A binder for xanthine dehydrogenase family protein subunit M, from Actinomycetota, faces a mixed surface: greasy side chains lie beside charged ones and stretches of exposed backbone. It has to cover the grease while replacing the hydrogen bonds that polar groups would otherwise make with water.

Target sequence: MKPAPFDYAAPPTLDEALALLGEDAKPLAGGQSLVPLLNFRLSRPSLLVDLNGVAGLDRIRREGGSLRIGALVRQRALERSRLVAEHWPVLQAAVSHVAHPAIRNRGTVGGSVAHADPAAELPCALAALDARFHVRSRRGVRVLSHDELFVGPLQTALAPDDLLVEIEVPALPAGARQGFAEHARTHGDFALACVAVAGDRIALGGVAPTPRVVSSLEEARLDDPYRRALVTELLRRAA

Starting minibinder, 76 residues: QSKYLTESDFSEDEKKEGEEILRGLRSSDESYDKAMKRIKNGDDEKMKKLAKYYILKLAGRPGAKVNIDKVKFRWV

Every structure here, and every verdict on binding, is computed rather than measured. Each mutant is built from and compared with the current lead, the best design so far. Mutations are always in the binder.

## D43E, I55E and R61P

Would these mutations be expected to raise or lower binding?

Prediction: Lower it, most likely, so the starting design stays. Binder I55 originally rests against target L154, while D43 and R61 only graze the target. The mutant cannot be placed reliably. A charge beside leucine or a proline in helix 3 could be responsible, but neither is tested alone.

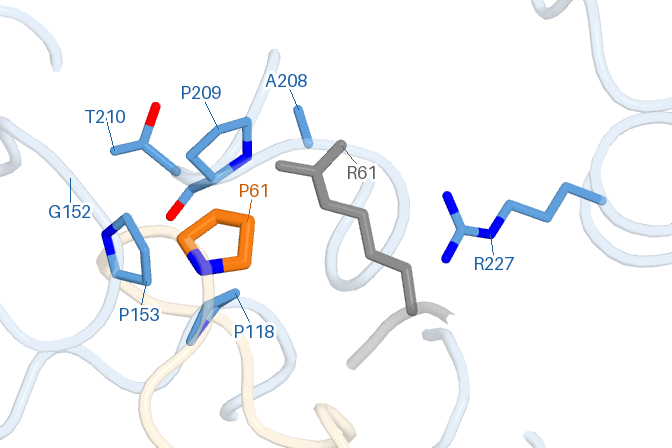
R61P overlaid on the earlier pose near target R227, with the old side chain gray, the new one orange and target residues blue. These views use one predicted model apiece and draw its polar contacts as dashes; the discussion ignores those that don't recur across predictions.

## L25I, P62V and V76I

Could this trio boost affinity?

Prediction: Yes, it likely does, and it becomes the current lead. Where proline had no stable contact, V62 in helix 3 meets target P118, G206, A208 and P209, a largely nonpolar patch. Terminal I76 shifts toward target L28 while still pairing with target backbone, and I25 stays on target L34. The credit cannot be divided.

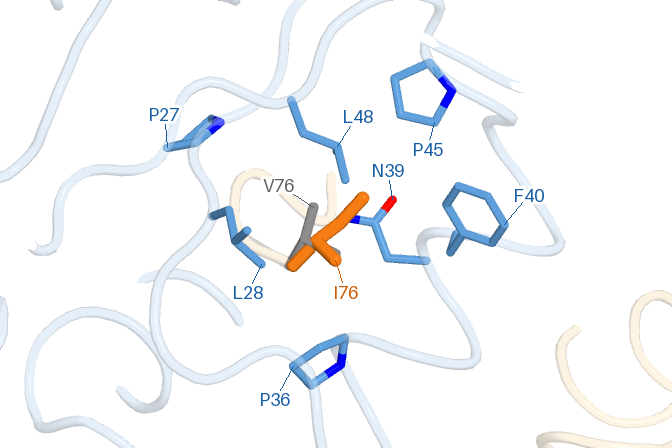
V76I among target P27, L28, N39 and F40.

## R74N

Is complex formation favoured or disfavoured by R74N?

Prediction: Neither, and R74 stays. In the binder's tail, asparagine keeps the hydrogen bond to target L158's backbone. It removes a positive charge near target K26 but loses contact with target P160, effects that may cancel.

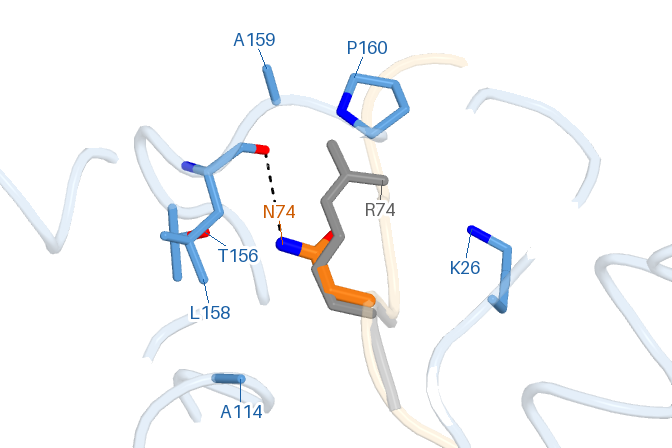
R74N beside target K26, L158 and P160.

## K57R

Does K57R weaken or strengthen binding?

Prediction: Neither; binding holds steady and K57 remains. This helix 3 lysine lies against target F190, whereas arginine only brushes target D189. The original contact seems dispensable.

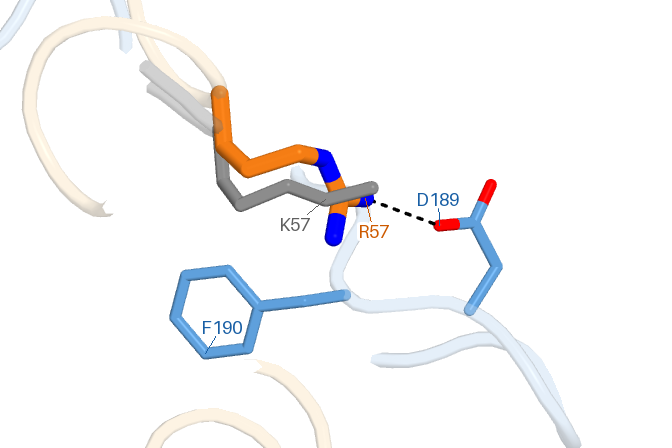
K57R near target D189 and F190.

## F73N

Relative to the current lead, should F73N raise or lower binding?

Prediction: Raise it, most likely, and N73 is carried forward. The tail gives up phenylalanine's packing against target V35, N39, L42, H115 and L154 for a hydrogen bond to target L158's backbone. Binder V66 also reaches target P153, so a small polar residue may let the tail settle better.

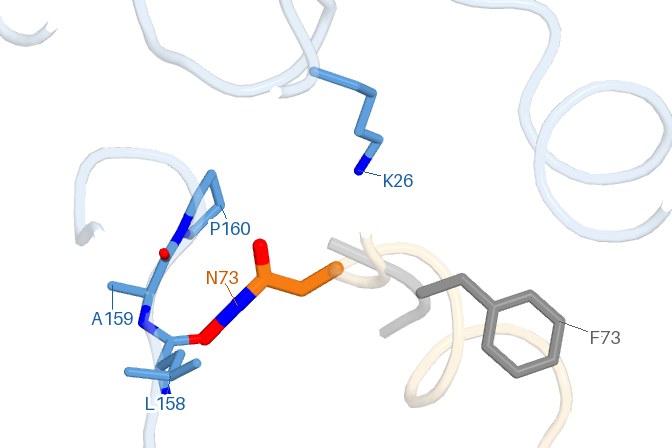
F73N near target K26 and L158, with the old binder overlaid on the new pose.

## S28Y and G42Q

Could these loop mutations boost affinity?

Prediction: No, it likely stays level, and neither is kept. Y28 covers target A99 and H100 and bonds to the former's backbone, where serine hardly made contact. Q42 preserves glycine's backbone bond to target R41. Losses elsewhere, including binder D33's salt bridge to target R106, may offset the gains.

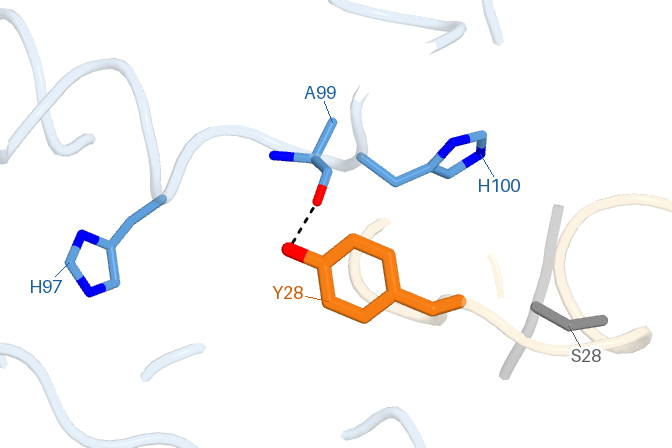
S28Y beside target H97, A99 and H100.

## E19P, Y54W and L58I

Do these mutations favour or disfavour the complex?

Prediction: Neither, so the current lead stands. W54 loses tyrosine's contacts with target L34, V35, L38 and H115. I58 trades target D117 for P118, and position 19 remains off the interface. The contacts do not explain why losing that packing costs so little.

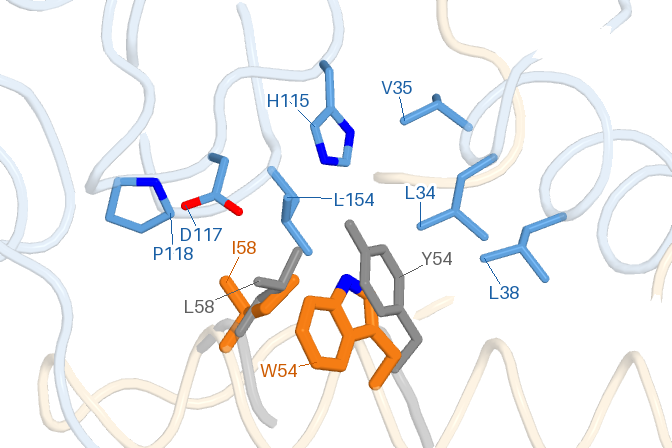
Y54W and L58I with target L38, H115, D117 and L154.

## N73I

Does N73I weaken or strengthen binding?

Prediction: It weakens binding, and N73 stays. Isoleucine returns to target V35, N39 and L154, much like the earlier phenylalanine, and loses the bond to target L158. Both hydrophobic residues trail asparagine, suggesting that polarity serves this position better than extra packing.

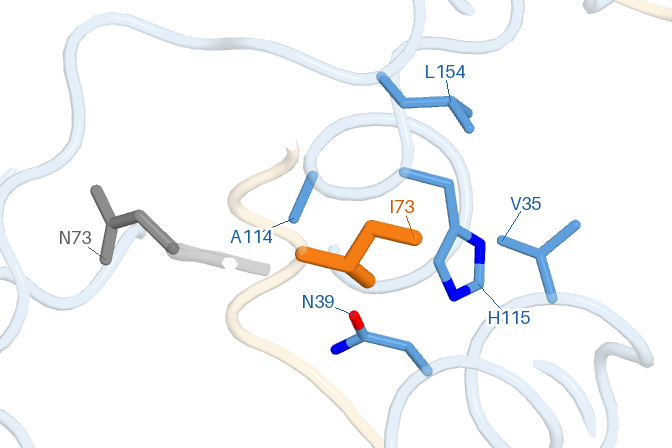
N73I near target V35, N39 and L154, with the old binder overlaid on the new pose.

## R61K

Would R61K be expected to raise or lower binding?

Prediction: Neither, most likely, and R61 is retained. Lysine loses a salt bridge to target D189 but keeps the backbone hydrogen bond from helix 3 to target R227. That bridge apparently adds little.

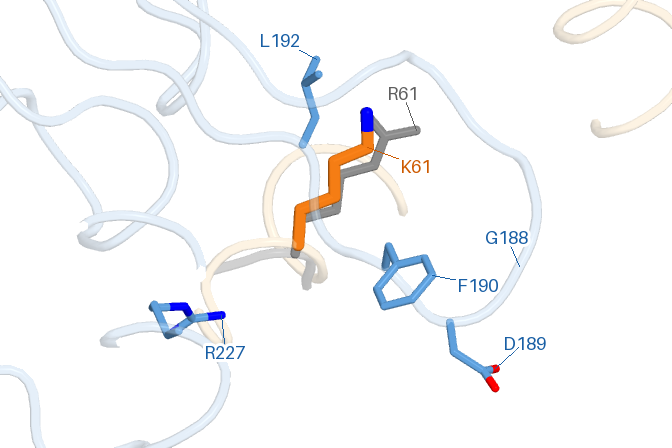
R61K near target D189 and R227.

## M47H

Could M47H boost affinity?

Prediction: No, it likely reduces it, so M47 stays. This helix 3 methionine leans on target R41. Histidine does too, adding a hydrogen bond, but binder G42 loses its backbone bond to that arginine. A flexible, nonpolar neighbour may hold the arginine in a better position.

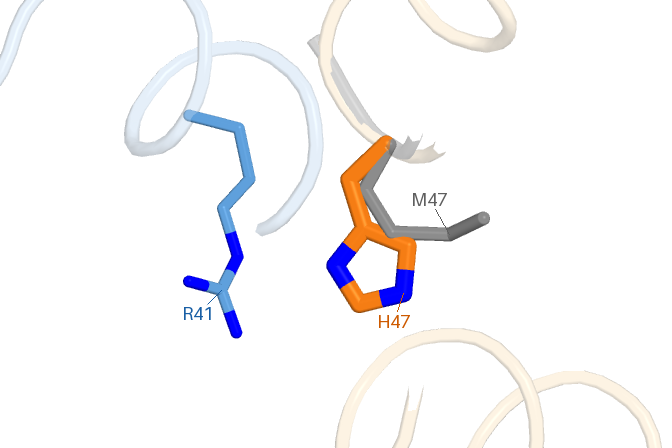
M47H against target R41.

## K70R and W75G

Is complex formation favoured or disfavoured by this pair?

Prediction: Strongly disfavoured, and both are discarded. Binder K70 touches target Q155, while W75 fills a pocket including target A29, G110, G111, A114 and L163. The mutant has no dependable placement. Emptying that pocket is the likelier cause, though K70R cannot be excluded.

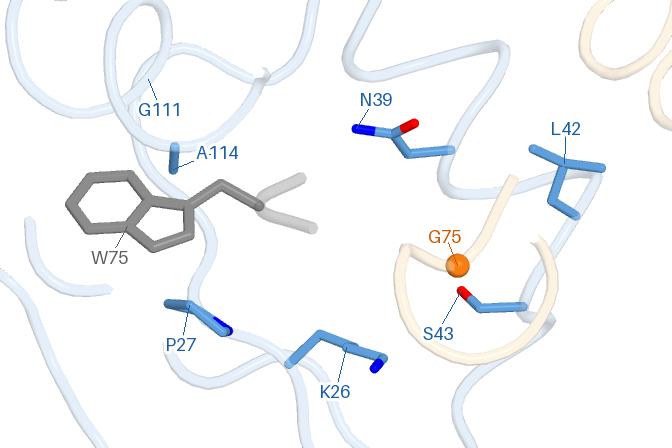
W75G overlaid on the earlier pose near target P27, G111 and A114.

## V66K

Does V66K weaken or strengthen binding?

Prediction: It weakens binding greatly, and V66 stays. The loop valine sits against target P153; with lysine, no convincing bound arrangement emerges. A long, charged chain may disrupt this nonpolar contact or the loop's own shape.

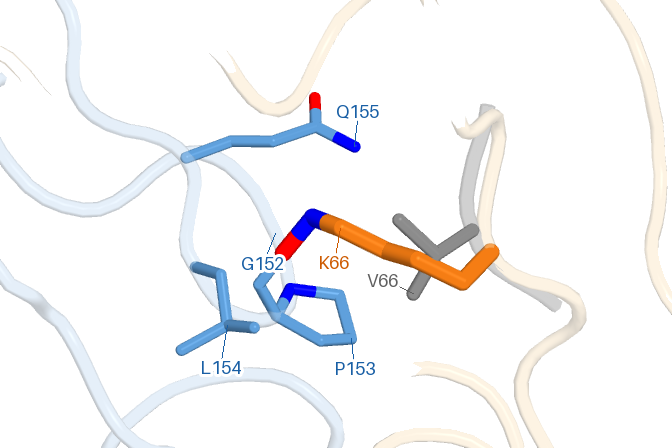
V66K beside target P153 and L154.

## K72S

Relative to the current lead, should K72S raise or lower binding?

Prediction: Raise it, most likely, and S72 is adopted. Lysine only skims target K26 and S43. Serine hydrogen-bonds to target A114's backbone and pairs its own backbone with target L154. Its small size probably lets the tail lie closer.

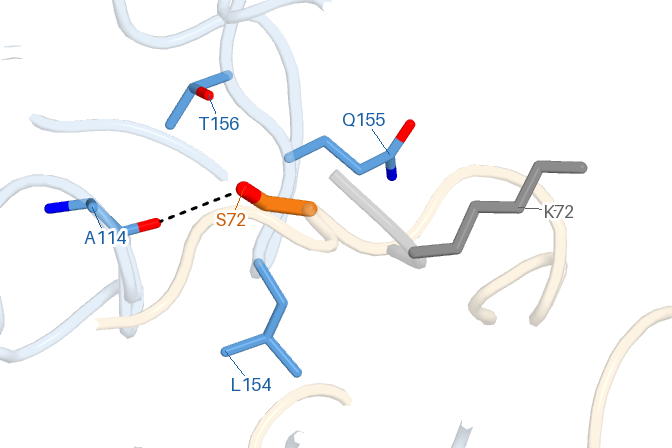
K72S near target A114 and L154, with the old binder overlaid on the new pose.

## D29E and L58R

Could this pair boost affinity?

Prediction: Yes, it likely does, and both join the current lead. L58 touches target D117 and L154; R58 instead forms a salt bridge with that aspartate and lies against target F190. In helix 2, E29 firms up a glancing contact with target A102. Charge pairing is a plausible explanation, but neither mutation is isolated.

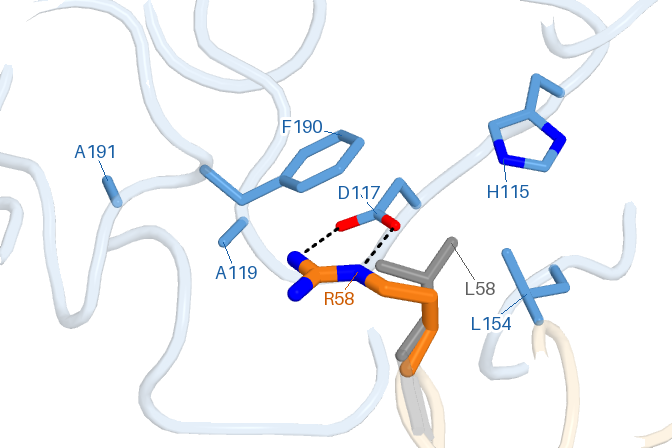
L58R among target D117, L154 and F190.

## R58H

Does R58H favour or disfavour the complex?

Prediction: It strongly disfavours it, so R58 stays. Histidine still touches target F190, but offers target D117 a hydrogen bond in place of the salt bridge. Shorter and mostly neutral, it probably lacks the reach and charge that suit this spot.

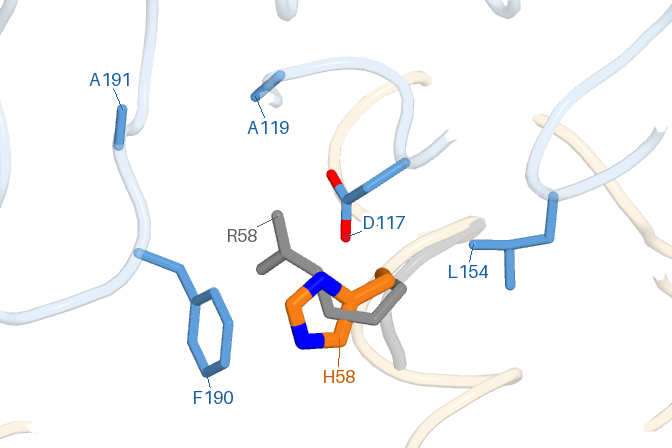
R58H beside target D117 and F190.

## M47Q and W75Y

Do these mutations weaken or strengthen binding?

Prediction: They weaken it, and neither is kept. Like histidine earlier, Q47 adds a hydrogen bond to target R41 while binder G42 loses its own. Of tryptophan's pocket contacts, Y75 retains only target A114 and L163. Either change could be costly.

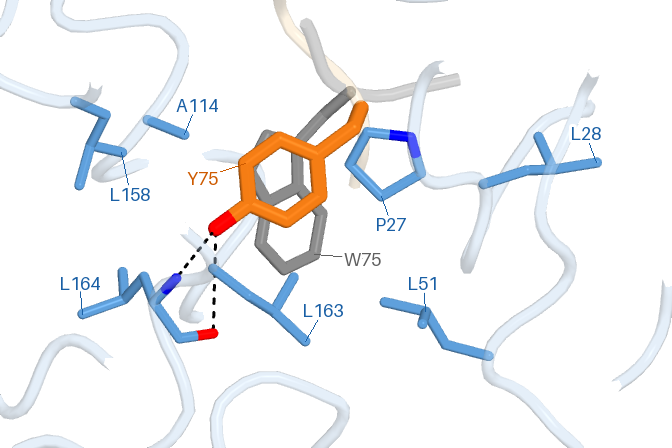
W75Y near target A114 and L163.

## W75Y

Would W75Y alone be expected to raise or lower binding?

Prediction: Neither, most likely, and W75 remains. Here tyrosine reaches target A29, G111, A114 and L163, much as tryptophan does, and bonds to target L164's backbone. That points to M47Q as the previous mutant's liability.

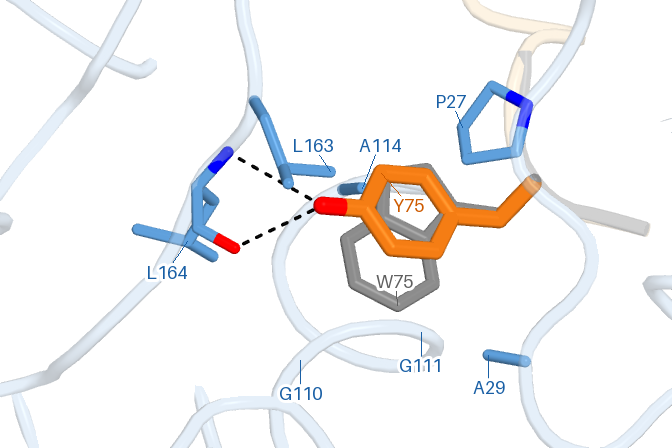
W75Y among target A29, G111, A114 and L164.

## What this target wants

The best design is the one that emerges with D29E and L58R, also carrying L25I, P62V, K72S, F73N and V76I. It is predicted to bind far better than the start, with a confidently modelled interface.

Final sequence: QSKYLTESDFSEDEKKEGEEILRGIRSSEESYDKAMKRIKNGDDEKMKKLAKYYILKRAGRVGAKVNIDKVSNRWI

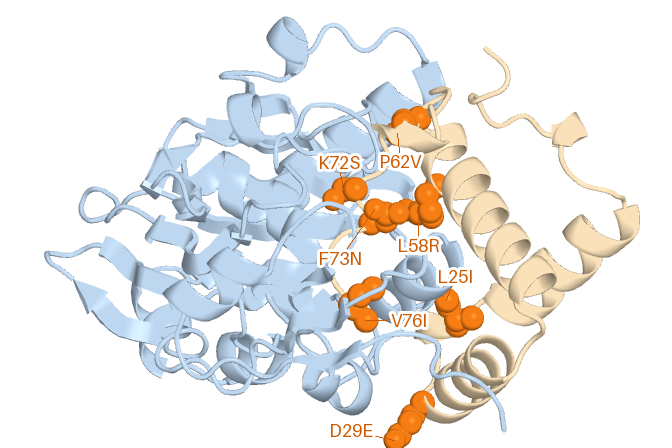
The final complex, with the target pale blue, the binder pale orange and side chains that differ from the start as orange spheres.

Along binder helix 3, the predictions favour methionine at 47 against target R41 and arginine at 58 against target D117. Nonpolar residues at 55 and 62 also look useful, though both are tested only alongside other mutations.

In the tail, they favour valine at 66, small polar residues at 72 and 73 that can bond to target backbone, and an aromatic ring at 75, either tryptophan or tyrosine. Position 76 supplies packing and backbone pairing.

They argue against histidine or glutamine at 47, histidine at 58, lysine at 66, hydrophobic residues at 73 and, probably, an empty pocket at 75. An added contact alone does not promise better predicted binding, so check what it displaces.